The target was the peptide methionine sulfoxide reductase MsrB from Pseudomonadota, an enzyme that repairs oxidized methionine in proteins.

Target sequence: MDHPTPAATERRSQAGFDLTPPTPAQRERLVADLTDEERHVILEHGTERPFCGVFNEAKARGTYTCRQCGLPLFRSGTKFESGTGWPSFFDPIDRSHVAFVRDTSYGMVRTEIRCTRCDGHLGHVFNDGPPPTGERYCMNSVSLSFVPEGEPLPDLLDRGAPEGEAQT

Its site combined residues on strands (R110, H124, F126, R136 and C138) with three stretches of loop: R49 to F51, G83 to W86, and Y106 to M108.

The starting design was a 74-residue minibinder with this sequence: MIKNLSLDELKEILKKELGDVPKKQKSLGMEAFERFYKQGKLTEKLFDEFVDMMAEYSESLYKAFSKFKKKIFN

This is the structural model for those sequences.
């Protein structure tokens, strides 16, 4: 087993993506690119109003990435109609791309989902989803960007194409 | 109207509004409302946020709570 440097290999997901957090300078630029609504949701843990998000009924094929840092999060093939106010997915591209955080707001216990790479707020996950996972990742549309099938993934952190690119 | 109603009275109103909601979601909604109420901060602003959160579970639950909100905050 190689003894990798922490920056090069310990931050790489099994799907082949670089999970190294943004540097402070990179984070400043990413935050500056957000709208007020995006900052409210992604940075301040707000929630977009239900049934208003651009991706609720989206059916196009492609990849949903973190709006703030560009990390791929969900493929369109895992998106499903949940009867809820926000877009829903039953499986992320790689489970290590999302972080799970206990959320006890409003007297409820929920599991918050954050982007592993940039720590931006994404939404919540529930155990009432469809097969095969039984999970429902309920995501704010403003926390996501969409890359159509066949288009290159963003490189917002200027890291080049990941080794063994996994744009599938 | 909210100032004149006990928790039990509020739950009876909510139970009526939840009548068409599937049984599992109805139970979730009743339990969530009771916990929210017991936090002692039932203002219209905070309750509006609570109602929006119900949409994480279903559109029917969101709609029922929206009607309930209108009834208790005239």
């Amino acid at each position: 087993m190689d003894h990798p440097t922490p920056a090069a290999t310990e931050r790489r997901s099994q799907a082949g993506f670089d999970l190294t957090p943004p540097t402070p300078a990179q984070r400043e630029r990413l935050v500056a690119d957000l709208t007020d609504e995006e900052r409210h949701v992604i940075l301040e843990h707000g929630t977009e109003r239900p049934f208003c998000g651009v991706f609720n009924e989206a059916k196009a094929r492609g990849t949903y990435t973190c709006r703030q840092c560009g990390l791929p999060l969900f493929r369109s093939g895992t998106k499903f109609e949940s009867g809820t106010g926000w877009p829903s997915f039953f499986d992320p591209i790689d489970r290590s791309h999302v972080a799970f955080v206990r959320d006890t707001s409003y007297g409820m216990v929920r599991t918050e989902i954050r982007c592993t790479r940039c720590d931006g707020h994404l939404g919540h996950v529930f155990n009432d989803g469809p097969p095969p996972t039984g999970e429902r990742y309920c995501m704010n549309s403003v926390s996501l960007s969409f890359v159509p099938e066949g288009e290159p993934l963003p490189d917002l952190l200027d890291r080049g194409a990941p080794e063994g690119e996994a744009q599938t | 109207m909210i100032k004149n109603l006990s928790l039990d009275e509020l739950k009876e109103i909510l139970k009526k509004e939840l009548g068409d909601v599937p049984k599992k979601q109805k139970s979730l909604g009743m339990e969530a409302f009771e916990r929210f109420y017991k936090q002692g901060k039932l203002t219209e602003k905070l309750f509006d946020e609570f109602v929006d959160m119900m949409a994480e579970y279903s559109e029917s639950l969101y709609k029922a709570f929206s009607k309930f909100k209108k009834k208790i905050f005239n």

All structures and binding effects described here were computed and would need confirming by experiment. Each variant was made from the best design so far, called the parent, and compared with it. The first parent was the starting design, which could not be placed on the target with confidence.

The E56M variant was assessed for binding to the target and was predicted to bind more strongly than the parent. With methionine at this position in helix 3, the binder took up a defined pose. The new side chain lay against target W86, R110 and F126, and its backbone formed a hydrogen bond with target R136. A flexible, nonpolar chain probably suited the two aromatic rings better than glutamate, whose charge is costly to take out of water. This variant became the parent.

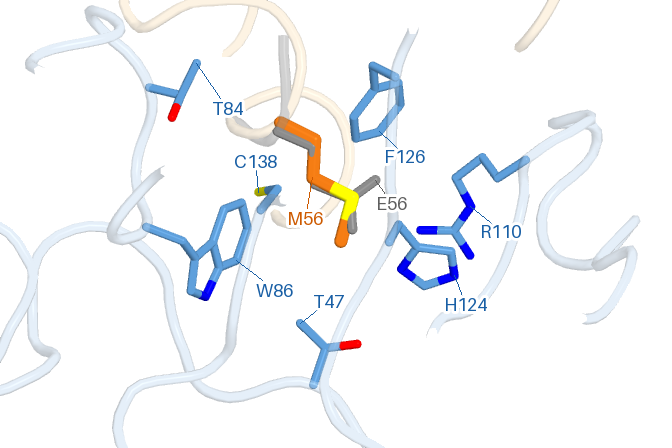
E56M near target W86, R110, H124 and F126, with the old side chain in gray, the new one in orange and the target's residues in blue. Each close-up shows one of several predicted models, with close polar atoms joined by dashes; the discussion ignores those that don't recur across predictions.

A32I+A55G+Y62V made predicted binding far weaker, and the parent was kept. Binder A32 had only grazed the target, but A55 had nestled against target P50, F51 and W86, with a backbone-to-backbone hydrogen bond to G85. Binder Y62, in helix 4, had also covered target P50 and F51. The variant had no reliable pose. Glycine may have loosened helix 3 and valine offered no aromatic ring, though the three effects could not be separated.

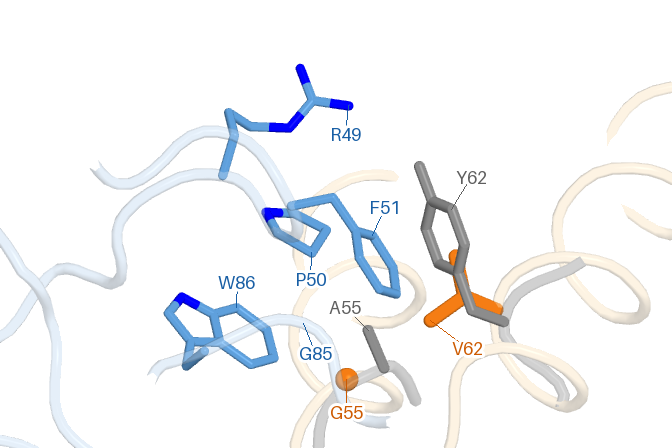
A55G and Y62V, with the variant laid onto the parent's pose, beside target P50, F51, G85 and W86.

Variant M56W led to a large loss of predicted affinity and was dropped. Where methionine had fitted among target W86, R110 and F126, tryptophan left the binder without a dependable placement. Both side chains are hydrophobic, so shape was the likely problem: a broad, rigid double ring cannot bend into a space as methionine can.

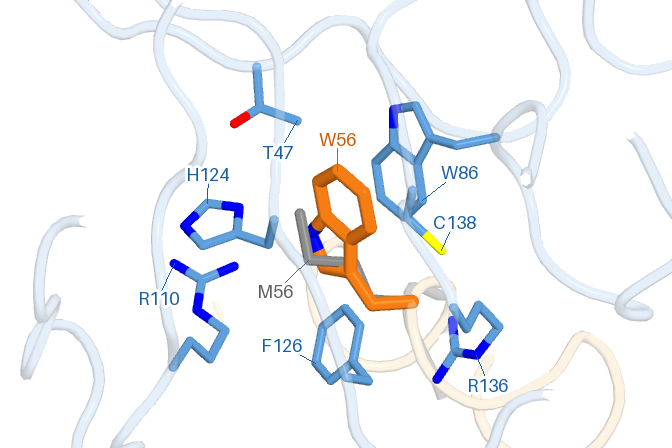
M56W among target W86, R110, H124 and F126.

By the model's reckoning, R35M+F50M+M53F was a far weaker binder than the parent, which stayed. Binder R35 had rested on target G107, binder F50 on target Y106, and binder M53 on target T47, Y106 and M108. All three edits thus altered the surface facing one target loop, and no convincing complex emerged. A ring at position 53 may have crowded that loop, or the ring at position 50 may have been missed.

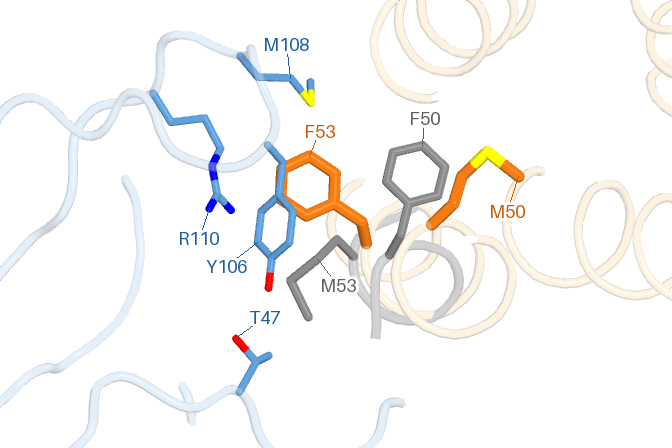
M53F and F50M facing target T47, Y106 and M108.

The short version for D48S+D52N+M53E was likely worse binding, so it was set aside. Binder position 48 lost only a marginal contact, but N52, being neutral, gave up the salt bridge to target R49 while staying against P50. Binder E53 kept methionine's neighbors and added a hydrogen bond to target T47 and a salt bridge to R110. Nearby, binder M56 exchanged target R110 for H124 and C138, and binder A55 lost its hold on target F51 and G85. The new polar bonds apparently did not repay what was disturbed.

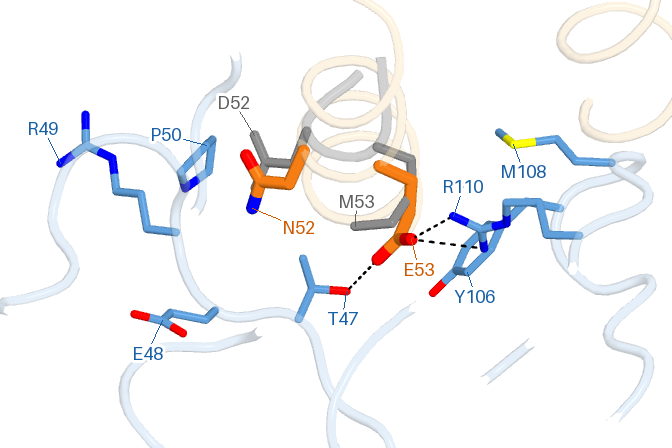
M53E and D52N near target T47, R49, P50 and R110.

When R35N+F36I was assessed, it was predicted to bind more strongly than the parent. In helix 2, N35 kept arginine's contact with target G107 and added a hydrogen bond to its backbone. Glycine leaves its backbone accessible, which plausibly suited a short amide. Binder I36 leaned on target Y106 as phenylalanine had, while binder A32 and L46 settled against target M108 and Y106, respectively. Neither edit was tested alone, and both were carried forward.

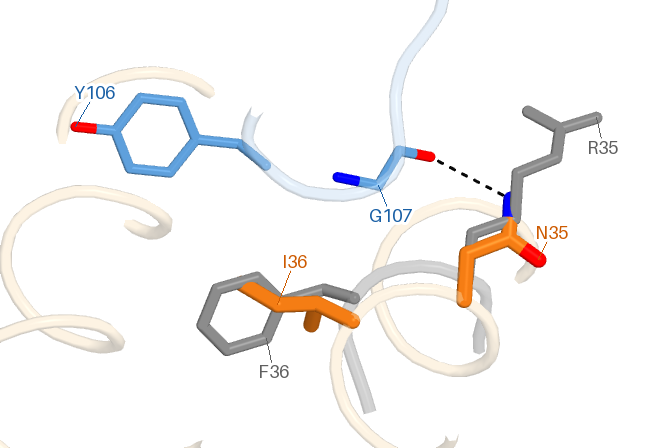
R35N and F36I alongside target Y106 and G107.

A32S+F50L made binding far weaker in the prediction and was not kept. Binder A32 had pressed against target M108 and binder F50 against target Y106, whereas serine and leucine only skimmed those partners. Serine is more polar than alanine, and leucine lacks a flat face to offer a tyrosine ring, so either could have loosened the grip on this loop.

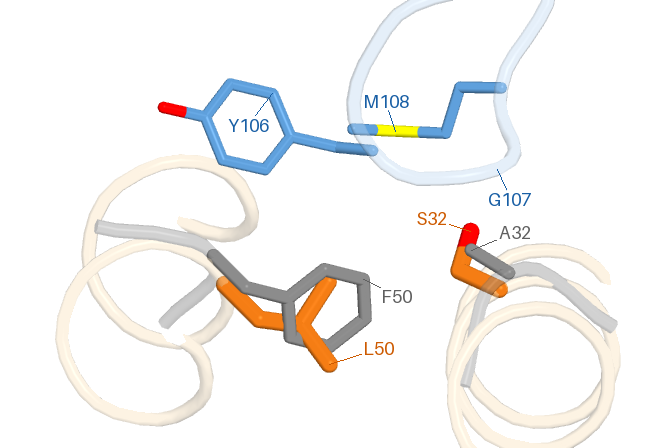
A32S and F50L around target Y106, G107 and M108.

Variant Y62R brought a steep fall in predicted affinity and was discarded. Tyrosine had lain against target P50 and F51, but arginine found no lasting contact. The effect spread: binder A55 lost target F51 and its hydrogen bond to G85, and binder A32 came away from target M108. Proline and phenylalanine both pair well with aromatic rings, so Y62 probably helped seat the whole binder.

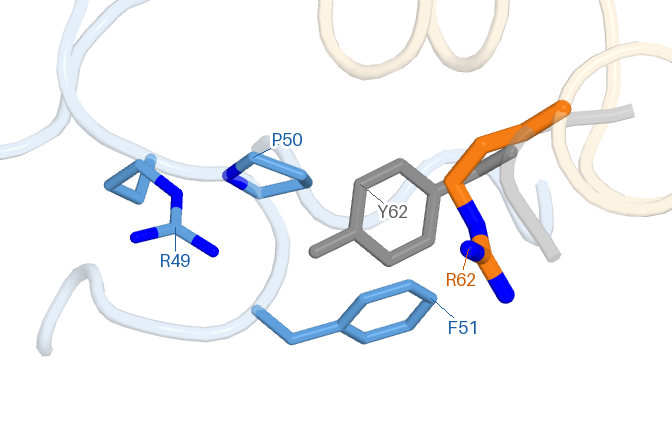
Y62R next to target R49, P50 and F51.

As the model judged it, M1E+A32S was about as good a binder as the parent, which remained in place. Binder position 1, in a loop, had no persistent target contact before or after. At position 32, alanine's packing against target M108 gave way to light touches on G107 and M108. Since serine was tolerated here, F50L became the likelier cause of the loss with A32S+F50L.

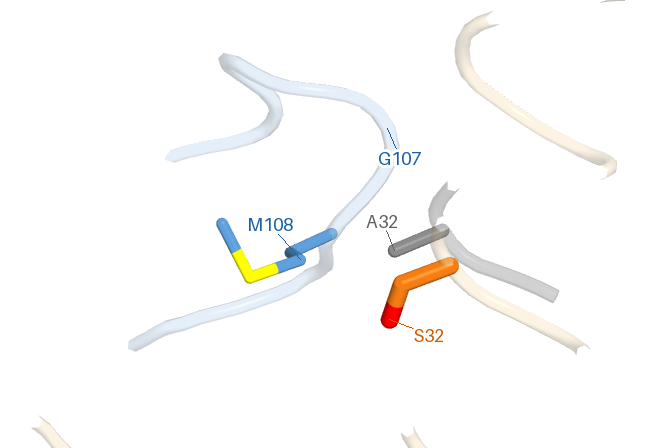
A32S beside target G107 and M108.

In short, E49I+A55V likely meant much worse binding, and it was dropped. Binder E49 had lain against target Y106 and formed a hydrogen bond with it, a bond that isoleucine's side chain cannot make. Binder A55 had sat close enough to target G85 for their backbones to bond, perhaps leaving no room for a branched valine. With no trustworthy pose for the variant, both explanations remained open.

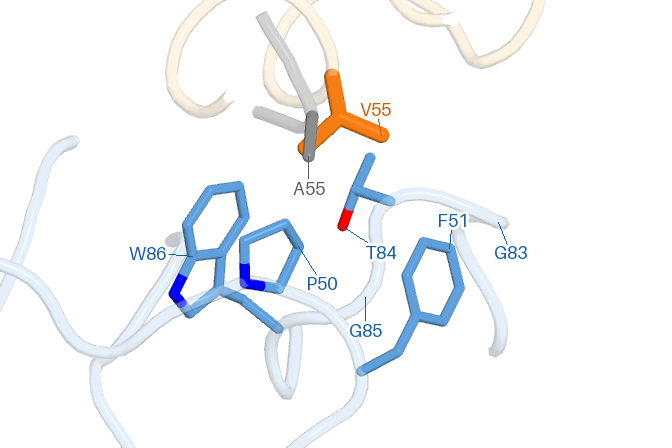
A55V amid target P50, F51, G85 and W86.

Assessed for binding, the D52P variant was predicted to hold the target far less strongly than the parent, which was retained. Aspartate had supplied a salt bridge to target R49 and contact with P50, and after the edit the binder could not be placed reliably. Proline removed both the charge and a backbone hydrogen-bond donor, so it may also have distorted helix 3.

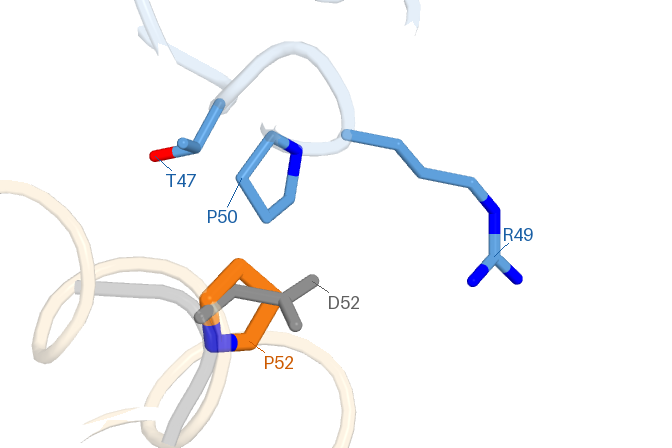
D52P by target T47, R49 and P50.

E49D+Y57F weakened predicted binding, and the pair was not adopted. Binder D49 still touched and hydrogen-bonded to target Y106, and binder F57 met target M108 and F126 just as tyrosine had. One edit shortened an acid by a carbon and the other removed a hydroxyl, but the contacts did not explain the decline.

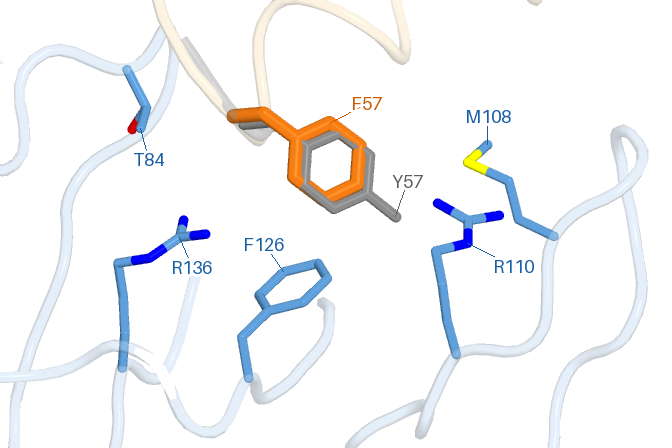
Y57F near target M108, R110 and F126.

Variant I2L+M53V+Y57F gave a gain in predicted affinity and became the parent. Binder position 2 stayed off the interface. The smaller V53 let go of target T47 but kept Y106 and M108, binder F57 retained target M108 and F126, and binder M56 gained contact with target C138. Trimming its neighbors may have let that methionine settle more fully, although no edit was isolated. The presence of Y57F here also suggested that E49D had been the liability in the previous variant.

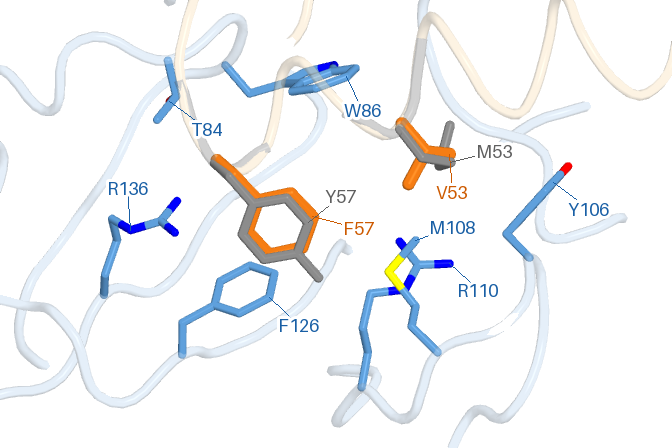
Y57F and M53V with target Y106, M108, R110 and F126.

The model rated N35R+M56R+Y62T a far weaker binder than the parent, and it went no further. The edits replaced the amide bonded to target G107, the ring covering target P50 and F51, and the methionine now surrounded by target W86, R110, H124, F126 and C138. No credible pose remained. Arginine at position 56 would have brought positive charge near target R110 and R136, one plausible penalty among several.

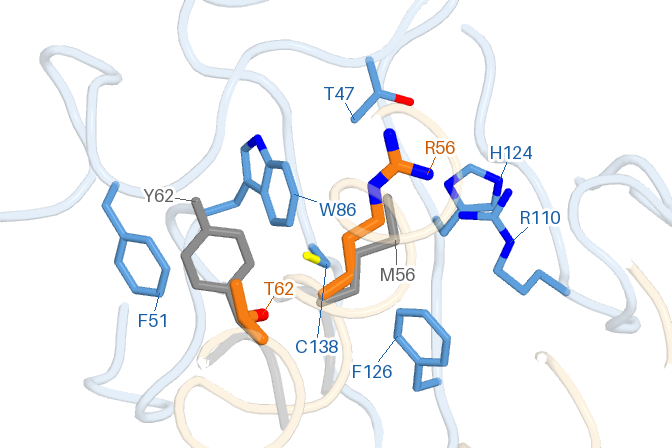
M56R and Y62T, with the variant overlaid on the parent's pose, near target F51, W86, R110 and F126.

For D52S+M54I+M56H, the short version was likely far worse binding, so the parent stood. In the parent, binder D52 had paired with target R49, binder M54 had touched target M108, and binder M56 had occupied the pocket by target W86 and F126. The variant's position on the target was uncertain. Serine could not replace the salt bridge, and a polar histidine ring was probably a poor substitute for methionine, but the blame could not be apportioned.

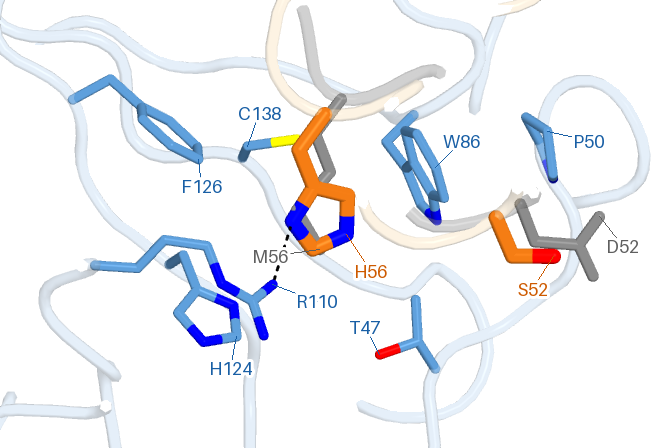
M56H and D52S near target P50, W86, H124 and F126.

On assessment, A32S+Q39E was expected to bind the target more strongly than the parent, and both helix 2 edits were carried forward. Binder S32 rested on target M108 as alanine had, and binder E39, like glutamine, only brushed target G107. These contacts did not account for the gain. The earlier tie with M1E+A32S hinted that the new negative charge at position 39 mattered, though that comparison involved a different parent.

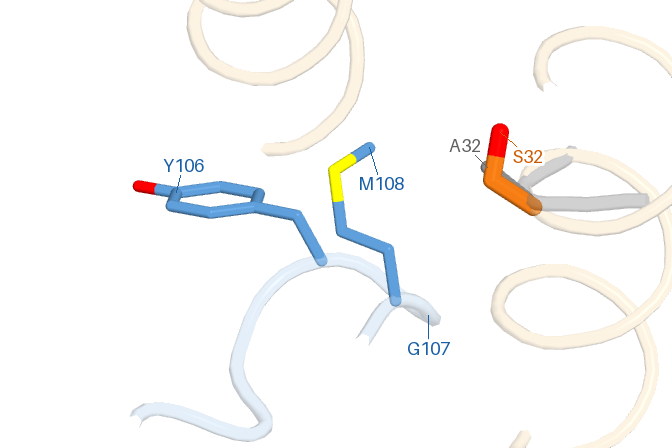
A32S facing target Y106, G107 and M108.

S32A+D52S+M56F made computed binding much weaker and was rejected. Restoring alanine at binder position 32 preserved the contact with target M108. Binder S52, however, lost the salt bridge to target R49 and scarcely reached P50 and W86. Binder F56 kept target W86, F126 and C138 and its backbone bond to R136, but no longer met R110 or H124. The missing charge pair and the less complete fit could both have contributed.

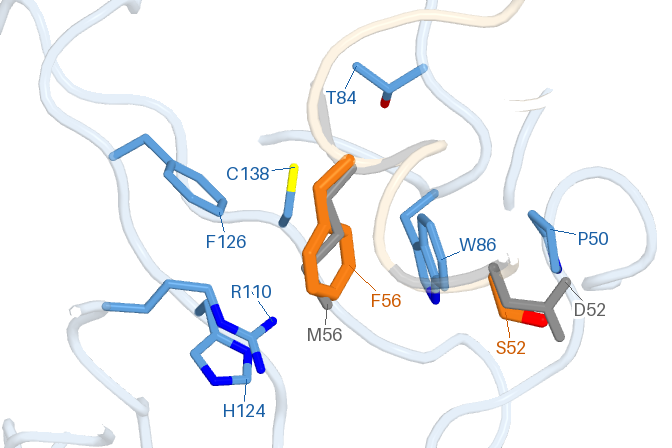
M56F and D52S among target P50, W86, R110, H124 and F126.

The best design overall was the one produced by A32S+Q39E. It carried I2L+A32S+R35N+F36I+Q39E+M53V+E56M+Y57F relative to the starting design, and was predicted to bind far better, with a confidently modelled interface.

Final sequence: MLKNLSLDELKEILKKELGDVPKKQKSLGMESFENIYKEGKLTEKLFDEFVDVMAMFSESLYKAFSKFKKKIFN

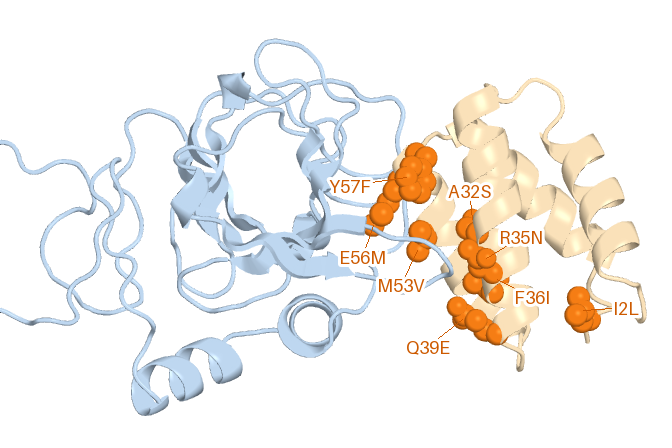
The whole final complex, with the target in pale blue, the binder in pale orange and the side chains that differ from the start as orange spheres.

The predictions favored an interface built around binder helix 3, with a flexible, nonpolar methionine at position 56 reaching among target W86, R110, H124, F126 and C138. Beside it, they favored an acidic D52 for target R49 and a small A55 where the backbone approached target G85. In helix 4, an aromatic Y62 covered target P50 and F51, while binder E59, which was never varied, touched target F51 and made a backbone bond with G83.

Against the target's Y106 to M108 loop, the preferred binder offered nonpolar packing from I36, L46, F50, V53 and F57, hydrogen bonds from the N35 amide and the E49 acid, and a small alanine or serine at position 32.

The clearest things to avoid, each tested alone, were glutamate or tryptophan at binder position 56, proline at 52 and arginine at 62. From combined edits, and so with less certainty, the predictions also disfavored other rings or arginine at 56, a neutral residue at 52, glycine or valine at 55, phenylalanine or glutamate at 53, and replacing E49 or F50.